Design review: a nanobody against guanyl-specific ribonuclease Sa3

The target is guanyl-specific ribonuclease Sa3, a bacterial enzyme that cuts RNA at guanine; the chain used here may be one domain of it. The binder is a nanobody of 122 residues, and both chains are numbered sequentially from the first residue shown.

Target sequence: MGTVRESRLPVEARRTLVLIDKGGPFPYAKDGVVFGNFEGHLPKHRRGYYHEYTVSTPGSHDRGARRMVTGQGGEIYYTDDHYNSFRAVLR

Starting binder sequence: QVQLVESGGGLVQAGGSLRLSCAASGRTPNIPELGWFRQAPGKERDIVAAIQLTEGTTYYADSVKGRFTISRDNAKNTVYLQMNSLKPEDTAVYYCNAHNRKPGGGILIRSWGQGTQVTVSS

Predicted complex (target, then binder):
């Protein structure tokens, strides 16, 4: 799995991290839901270990393909292709 | 677990007003955000407004800016939605929403109320 420094993320992704740290406000109904990791792209853990958040796409009228996924161990993963691949976020 | 109780929905004519209330109760006080979403038939649940309880930061969907106002009573963990100049397009089930942290953990849990129907007639 590749990595990306937080400072190299798109501004919208960095804004999402700020909201995660502060506990909101989250504009999408599905922000904070369990991410199942059914395709196994992330390290395997029990259900409920991962939660996902929308990273807004400029100009889009929907949620787009960009997501932040958090793990209970403080892990942060970023996808810009709707869960097909992830990069671990280095803070 | 936080429990959310909505009230204030009903039938109103276009151009009218309603005020929704949402009281959060349960284990105090790790609720950084309270807010409102709505769901019209056949549509996804969309944000209406939210307020972050520690800093007071608000968010409004573009479709309601200038017509709806979110406010809070921090002592009661209660949020209000004043809805003015209502339009038929505002017809939906309105859901109260909270994000809260589990006891002993840092995980945010999103909780939903049961919903209250708002119907705006022409």
């Amino acid at each position: 799995m590749g990595t990306v420094r937080e400072s190299r993320l798109p501004v919208e992704a960095r804004r999402t991290l700020v909201l995660i740290d502060k506990g909101g406000p989250f504009p999408y109904a599905k922000d904070g839901v369990v991410f199942g990791n059914f395709e196994g792209h992330l390290p395997k853990h029990r259900r409920g270990y991962y939660h996902e958040y929308t990273v807004s796409t400029p100009g889009s009228h929907d949620r787009g393909a960009r997501r932040m996924v958090t793990g209970q161990g403080g892990e942060i993963y970023y996808t810009d292709d709707h869960y097909n691949s992830f990069r671990a976020v280095l803070r | 677990q936080v429990q959310l109780v909505e009230s204030g929905g009903g039938l109103v004519q276009a151009g009218g007003s309603l005020r929704l209330s949402c009281a959060a109760s349960g284990r105090t006080p790790n609720i950084p955000e309270l807010g409102w979403f709505r769901q019209a038939p056949g549509k996804e649940r969309d944000i209406v407004a939210a307020i972050q309880l520690t800093e007071g930061t608000t968010y409004y969907a573009d479709s309601v800016k200038g017509r709806f106002t979110i406010s809070r009573d921090n002592a009661k963990n209660t949020v209000y939605l004043q809805m003015n100049s209502l339009k038929p397009e505002d017809t939906a089930v309105y859901y109260c929403n909270a994000h809260n942290r589990k006891p002993g953990g840092g995980i945010l849990i999103r909780s939903w109320g049961q919903g209250t129907q708002v119907t705006v007639s022409s």

The target surface discussed here centers on a loop running from Gly23 through Pro25, Phe26, Pro27 and Tyr28 to Asp31 and Gly32. Beside it lie the helical residues Ile20, Asp21 and Lys22, and the strand residues His51, Tyr53, Thr70 and Gly71, with Tyr49 and Gln72 in nearby loops. It is a mixed surface: greasy and aromatic side chains, a few charges, and glycines that leave backbone exposed. The structures and the outcomes below are all computed, not measured, and would need experiments to confirm them. For the starting design, the modelling gave no binding arrangement that could be trusted, so its contacts cannot be described.

The first step combined L108I/R110I, both in CDR3, the long loop that most often dominates a nanobody interface. What Leu108 and Arg110 touched beforehand was unknown. The double mutant ranked worse in the prediction, and the starting design remained the running best. The new model was no more trustworthy, so contacts cannot explain the result or divide it between the two mutations.

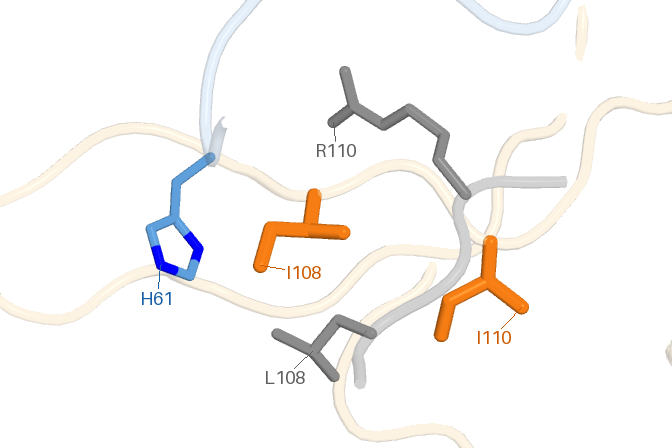
L108I and R110I near target His61, with the old side chains in gray laid onto the new pose, the new ones in orange and the target residue in blue. In every panel, a dashed line is a polar contact in that particular model; the text follows the consensus of the predictions, so the two can differ.

The second step, again from the starting design, was I107L, a swap of one greasy CDR3 side chain for another of equal size but different branching. Ile107 had no dependable contacts to report. The mutation was expected to reduce affinity and was dropped. With no reliable placement for Leu107 either, the reason stays open.

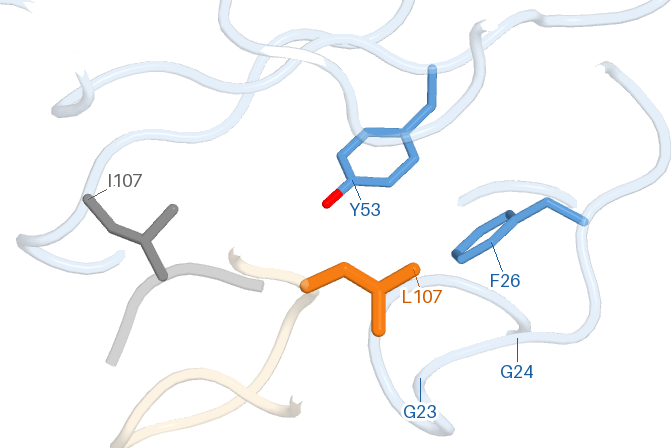
I107L near target Gly23, Gly24, Phe26 and Tyr53, with the old binder laid onto the new pose.

The third step moved to CDR1 with P32N/E33A, replacing a rigid proline with a polar asparagine and an acidic glutamate with a small alanine. Neither original residue had a reliable position at the interface. This pair came out ahead in the prediction and became the running best. Now a credible arrangement appeared, with Asn32 against target Gly23 and Ala33 against Pro25. A small, uncharged residue plausibly suits the proline better than glutamate did, but the two mutations were not separated.

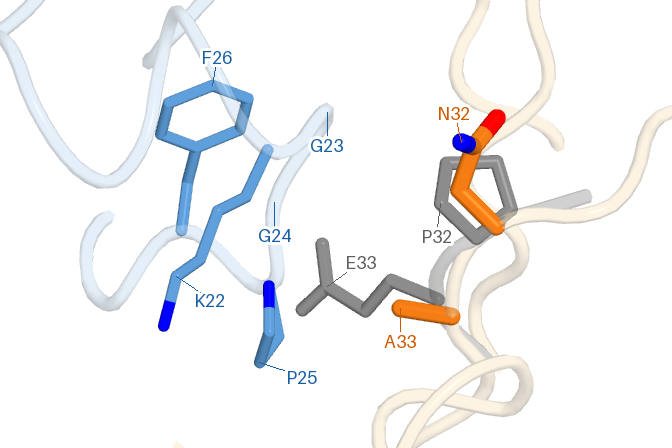
P32N and E33A near target Lys22, Gly23, Gly24, Pro25 and Phe26.

With contacts now visible, the fourth step tried H99R/R110Q in CDR3. In the running best, His99 lay against Pro25 and Phe26 and its side chain hydrogen-bonded to the backbone of Phe26. Arg110 rested on Ala29 and hydrogen-bonded to the backbone of Tyr28, Ala29 and Asp31. Predicted affinity decreased sharply, and the pair was rejected. Neither new side chain could be placed with confidence. Gln110 lacks arginine's charge and reach, which may have cost the hold on the Tyr28 to Asp31 stretch, though Arg99 could equally be to blame.

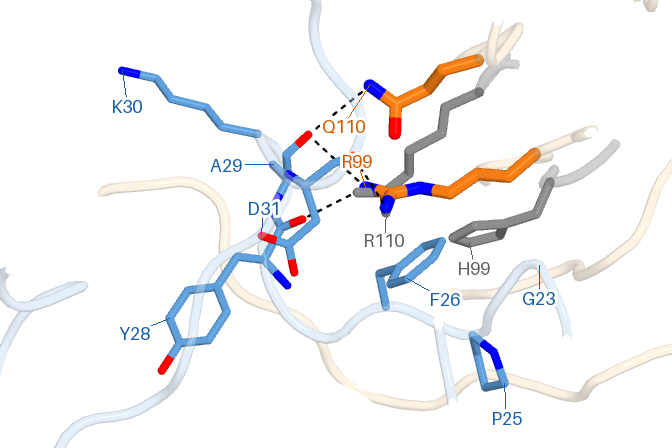
H99R and R110Q near target Gly23, Pro25, Phe26, Tyr28, Ala29, Lys30 and Asp31.

The fifth step was A33V, a modest enlargement of the CDR1 residue resting on Pro25. It ranked worse, leaving the running best unchanged. Val33 kept Pro25 and added Gly24, yet His99 lost Pro25, Arg101 lost its hydrogen bond to the backbone of Ile20, and Leu108 lost Gly23. The extra bulk probably disturbed the fit of neighboring CDR3, costing more than it gained.

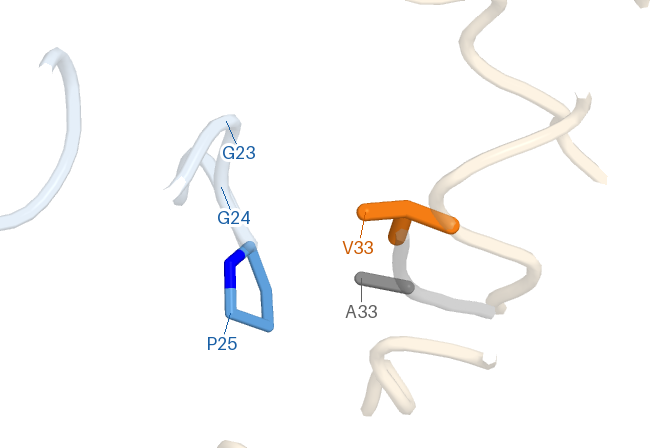
A33V near target Gly23, Gly24 and Pro25.

The sixth step returned to CDR3 with L108I alone. Leu108 had been touching Gly23 and Phe26. The mutation was predicted to be very helpful, a large gain, and it was carried forward. Ile108 kept both contacts and reached Ile20 as well, while His99 gained Gly24 and Arg110 gained Phe26. Since the two side chains are equally large and greasy, the likely difference is shape: isoleucine's branching seems to fit this pocket better.

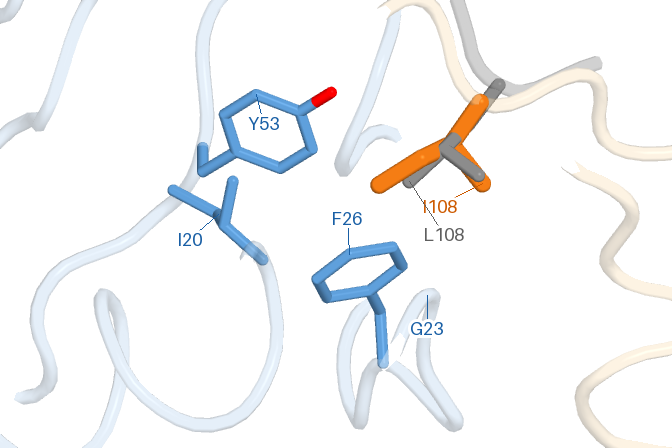
L108I near target Ile20, Gly23, Phe26 and Tyr53.

The seventh step paired Q52L in CDR2 with R101H in CDR3. Gln52 rested on Pro25; the side chain of Arg101 hydrogen-bonded to the backbone of Ile20 and Asp21. The double mutant fell far behind in the prediction and was set aside. Leu52 touched Lys22 and Pro25, and His101 made new contacts with Ile20, Gly23, Phe26 and Tyr53. Elsewhere, however, His99 lost Gly24 and its hydrogen bond to Phe26, and Ile107 lost Gln72. Histidine's shorter reach may have pulled the loop out of place, but leucine's part cannot be excluded.

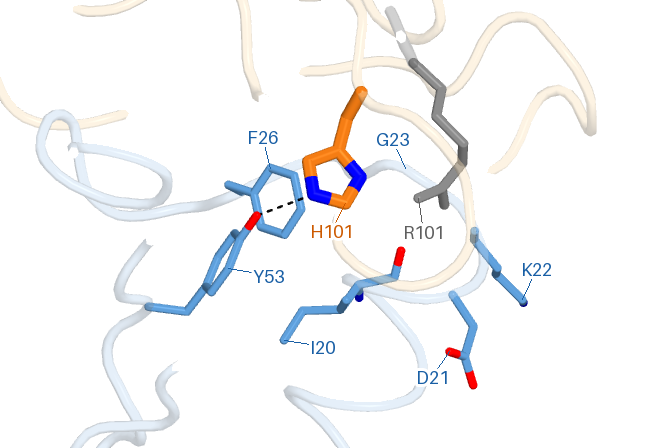
R101H near target Ile20, Asp21, Lys22, Gly23, Phe26 and Tyr53.

The eighth step was H99L/I107T. His99 sat against Gly24, Pro25 and Phe26 with its hydrogen bond to the backbone of Phe26, and Ile107 covered His51 and Gln72. The pair was expected to reduce affinity, so the running best stood. Leu99 kept Pro25 and Phe26 but cannot make a side-chain hydrogen bond; Thr107 kept only His51, and Arg110 lost Phe26. Lost polarity at 99 and lost greasy surface at 107 are both plausible causes.

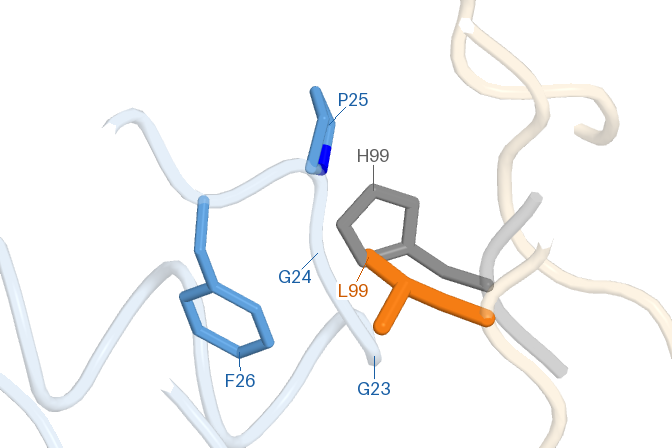
H99L near target Gly23, Gly24, Pro25 and Phe26.

The ninth step, R101K, kept the positive charge while changing the group that carries it. Arg101 was still hydrogen-bonded to the backbone of Ile20 and Asp21. The mutation was predicted to be harmless, with essentially no change, and was not adopted. Lys101 kept the bond to Asp21, lost the one to Ile20 and rested on Gly23, a trade that fits an even result.

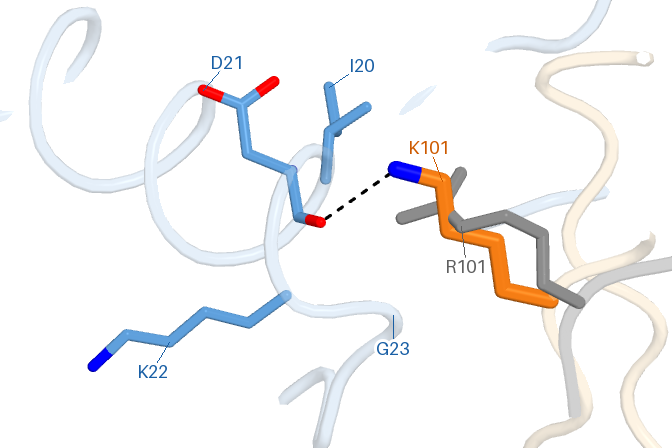
R101K near target Ile20, Asp21, Lys22 and Gly23.

The tenth step joined A50I in CDR2 to I108L in CDR3. Ala50 lay against Pro25, and Ile108 filled the space by Ile20, Gly23 and Phe26. Predicted affinity dropped by a large margin, and the running best held. The model no longer placed either new residue reliably. The return to leucine agrees with the sixth step, and the larger Ile50 may also have crowded Pro25.

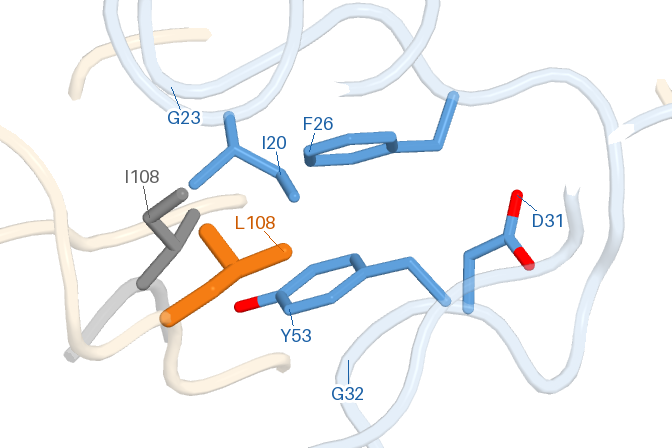
I108L near target Ile20, Gly23, Phe26, Asp31, Gly32 and Tyr53.

The eleventh step brought two aromatic residues into CDR3, H99W/I108F, at the same His99 and Ile108 contacts just described. It came out behind in the prediction and was discarded. Trp99 shifted to Phe26, Asp31 and Gly32, giving up the histidine's hydrogen bond, and Phe108 kept only Gly23. Arg101 also lost Ile20, and Arg110 lost Phe26. The larger rings probably did not fit the space their predecessors used.

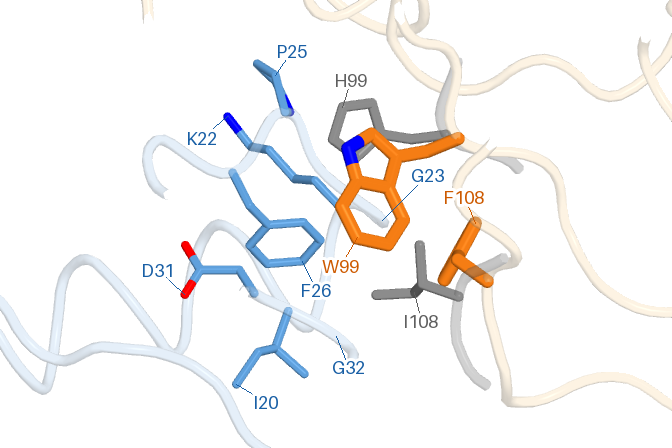
H99W and I108F near target Ile20, Lys22, Gly23, Pro25, Phe26, Asp31 and Gly32.

The twelfth step combined T57I in CDR2 with G105T in CDR3. Neither Thr57 nor Gly105 had a lasting contact with the target. The pair was predicted to enhance affinity and became the running best. Thr105 now touched Gln72, whereas Ile57 still met nothing on the target. Arg101 gained Asp21 and Gly23, and the backbone of Gly106 hydrogen-bonded to Tyr53, although Arg110 lost its bond to the backbone of Ala29. Thr105's added side chain may help at Gln72, but no variant isolates it from Ile57.

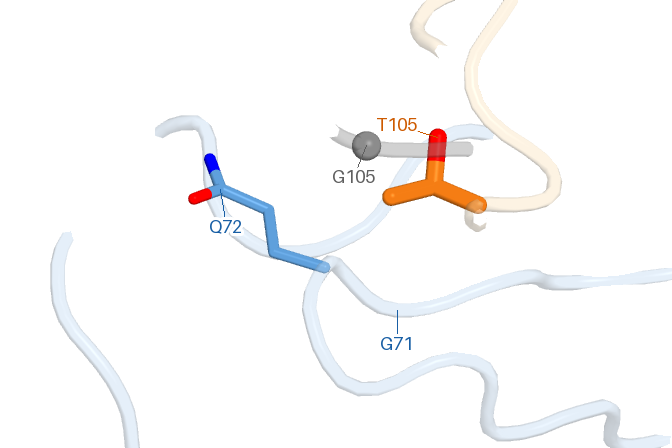
G105T near target Gly71 and Gln72, with the old binder laid onto the new pose.

The thirteenth step was H99W/I107Q. His99 held Gly24, Pro25 and Phe26, with its hydrogen bond; Ile107 now covered His51, Thr70, Gly71 and Gln72. The pair ranked worse and was not kept. Trp99 retained Pro25 and Phe26 without the hydrogen bond. Gln107 gained hydrogen bonds to Gln72 and the backbone of Tyr49 but lost Thr70 and Gly71, while Arg101 lost Asp21 and Gly23 and Gly106 lost Tyr53. New polar bonds apparently did not repay the lost packing.

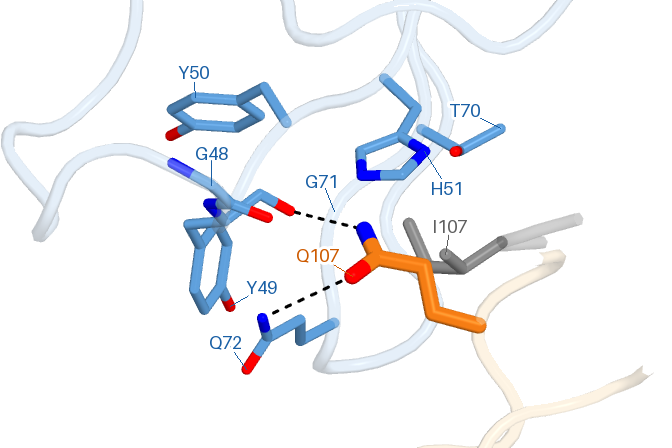
I107Q near target Gly48, Tyr49, Tyr50, His51, Thr70, Gly71 and Gln72.

The fourteenth step changed CDR2 with Q52E/Y59F. Gln52 rested on Pro25, and Tyr59 had no lasting target contact. The prediction placed the pair behind the running best, which stayed. Glu52 still touched Pro25 and Phe59 still met nothing, but Arg101 lost Asp21 and Gly23, and Thr105 lost Gln72. The direct contacts do not explain the decline.

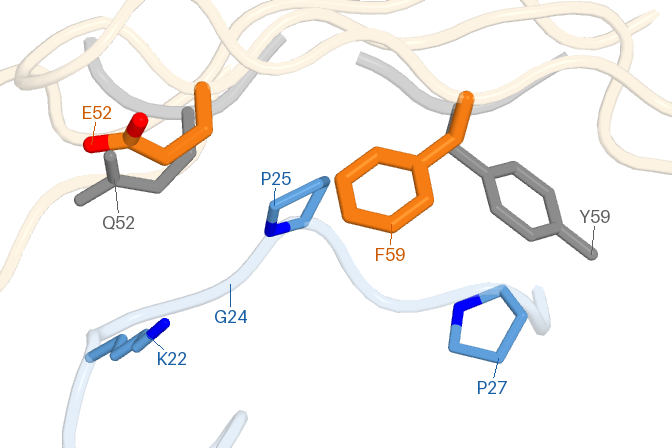
Q52E and Y59F near target Lys22, Gly24, Pro25 and Pro27.

The fifteenth step introduced two acids, A50D/K102D. Ala50 lay on Pro25, and Lys102 only grazed Gln72. The result was predicted to be strongly harmful, and the running best survived. Asp50 still met Pro25, but Asp102 touched nothing, and the contacts of Arg101 with Asp21 and Gly23 and of Thr105 with Gln72 disappeared. Placing a charge against a greasy proline is a likely cost, though the loss of Lys102 may matter too.

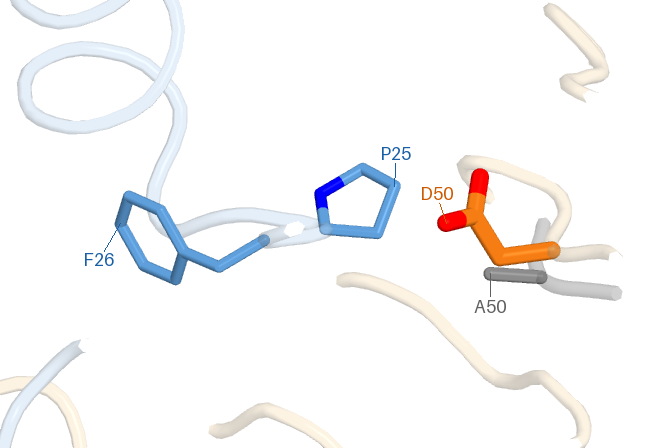
A50D near target Pro25 and Phe26.

The sixteenth step trimmed two neighbors, I107V/I108V. Ile107 covered His51, Thr70, Gly71 and Gln72; Ile108 touched Ile20, Gly23, Phe26 and Tyr53, with a backbone hydrogen bond to Tyr53. The smaller pair ranked worse and was left out. Val107 lost Thr70 and Gly71, and Val108 lost its side-chain contact with Tyr53 while keeping the backbone bond. Less greasy surface is the simplest reading.

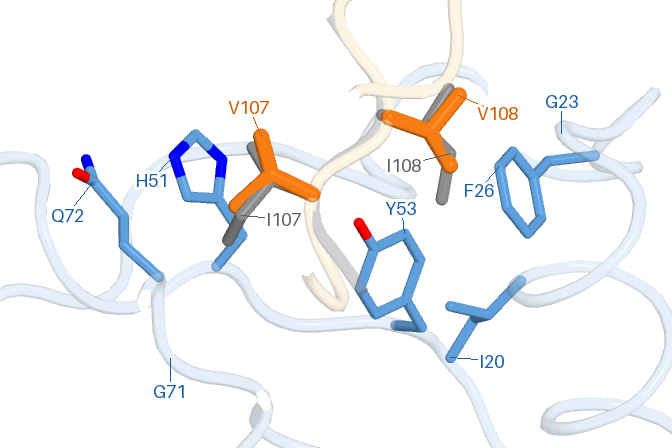
I107V and I108V near target Ile20, Gly23, Phe26, His51, Tyr53, Gly71 and Gln72.

The seventeenth step tried R101K again, now alongside Ile57 and Thr105. Arg101 hydrogen-bonded to the backbone of Ile20 and Asp21 and rested on Asp21 and Gly23. This time the mutation came out ahead in the prediction and was adopted. Lys101 kept the bond to Ile20 and both packing contacts but lost the bond to Asp21's backbone, so the contacts do not explain the gain. The same swap had been neutral before, which suggests its effect depends on the surrounding loop.

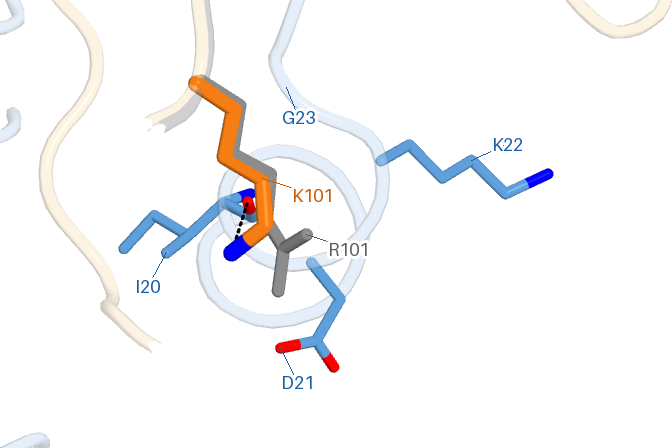
R101K near target Ile20, Asp21, Lys22 and Gly23.

The overall best is therefore the design from this last step, carrying P32N, E33A, T57I, K101, T105 and I108 in place of the original residues. It ranked far better than the start, and its modelled interface is a confident one.

Final binder sequence: QVQLVESGGGLVQAGGSLRLSCAASGRTPNINALGWFRQAPGKERDIVAAIQLTEGITYYADSVKGRFTISRDNAKNTVYLQMNSLKPEDTAVYYCNAHNKKPGTGIIIRSWGQGTQVTVSS

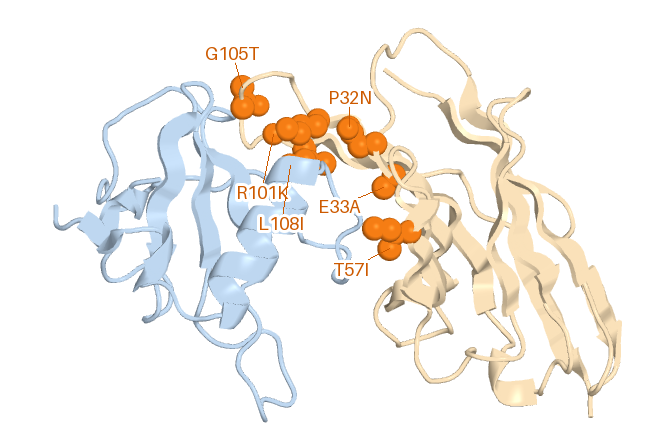
The whole final complex, with the target in pale blue, the binder in pale orange and the side chains that differ from the start as orange spheres.

What this target wants, as far as the predictions go, is a closely fitted CDR3 supported by small residues in CDR1 and CDR2. Position 108 has the clearest lesson: isoleucine is favored beside Ile20, Gly23, Phe26 and Tyr53. Leucine was clearly poorer when compared alone in a trusted model, and phenylalanine and valine fell behind in paired mutations. Position 107 also favors isoleucine, against His51, Thr70, Gly71 and Gln72; leucine, threonine, glutamine and valine all trailed, though only leucine was tested alone, before a reliable model existed.

At 99, histidine combines packing on the Gly24 to Phe26 stretch with a hydrogen bond to Phe26's backbone; arginine, leucine and tryptophan did worse, always with a partner mutation. Position 101 favors a long, positively charged side chain near Ile20 and Asp21, with lysine preferred in the final setting. Arginine at 110 reaches the backbone of Tyr28 and Asp31, and both replacements ranked worse in pairs.

Where the binder meets Pro25, the predictions favor alanine at 33, with valine already too much, and probably alanine at 50. Glutamine at 52 is worth keeping, though its replacements were never tested alone. Asn32, Ile57 and Thr105 belong to successful pairs, so their separate value is unknown. Glu55, in a salt bridge with Lys22, and Lys102, hydrogen-bonded to Gln72, are sensible to retain. The main things to avoid are added bulk against Pro25, acids at 50 and 102, and changes to the shape or size of the isoleucines at 107 and 108.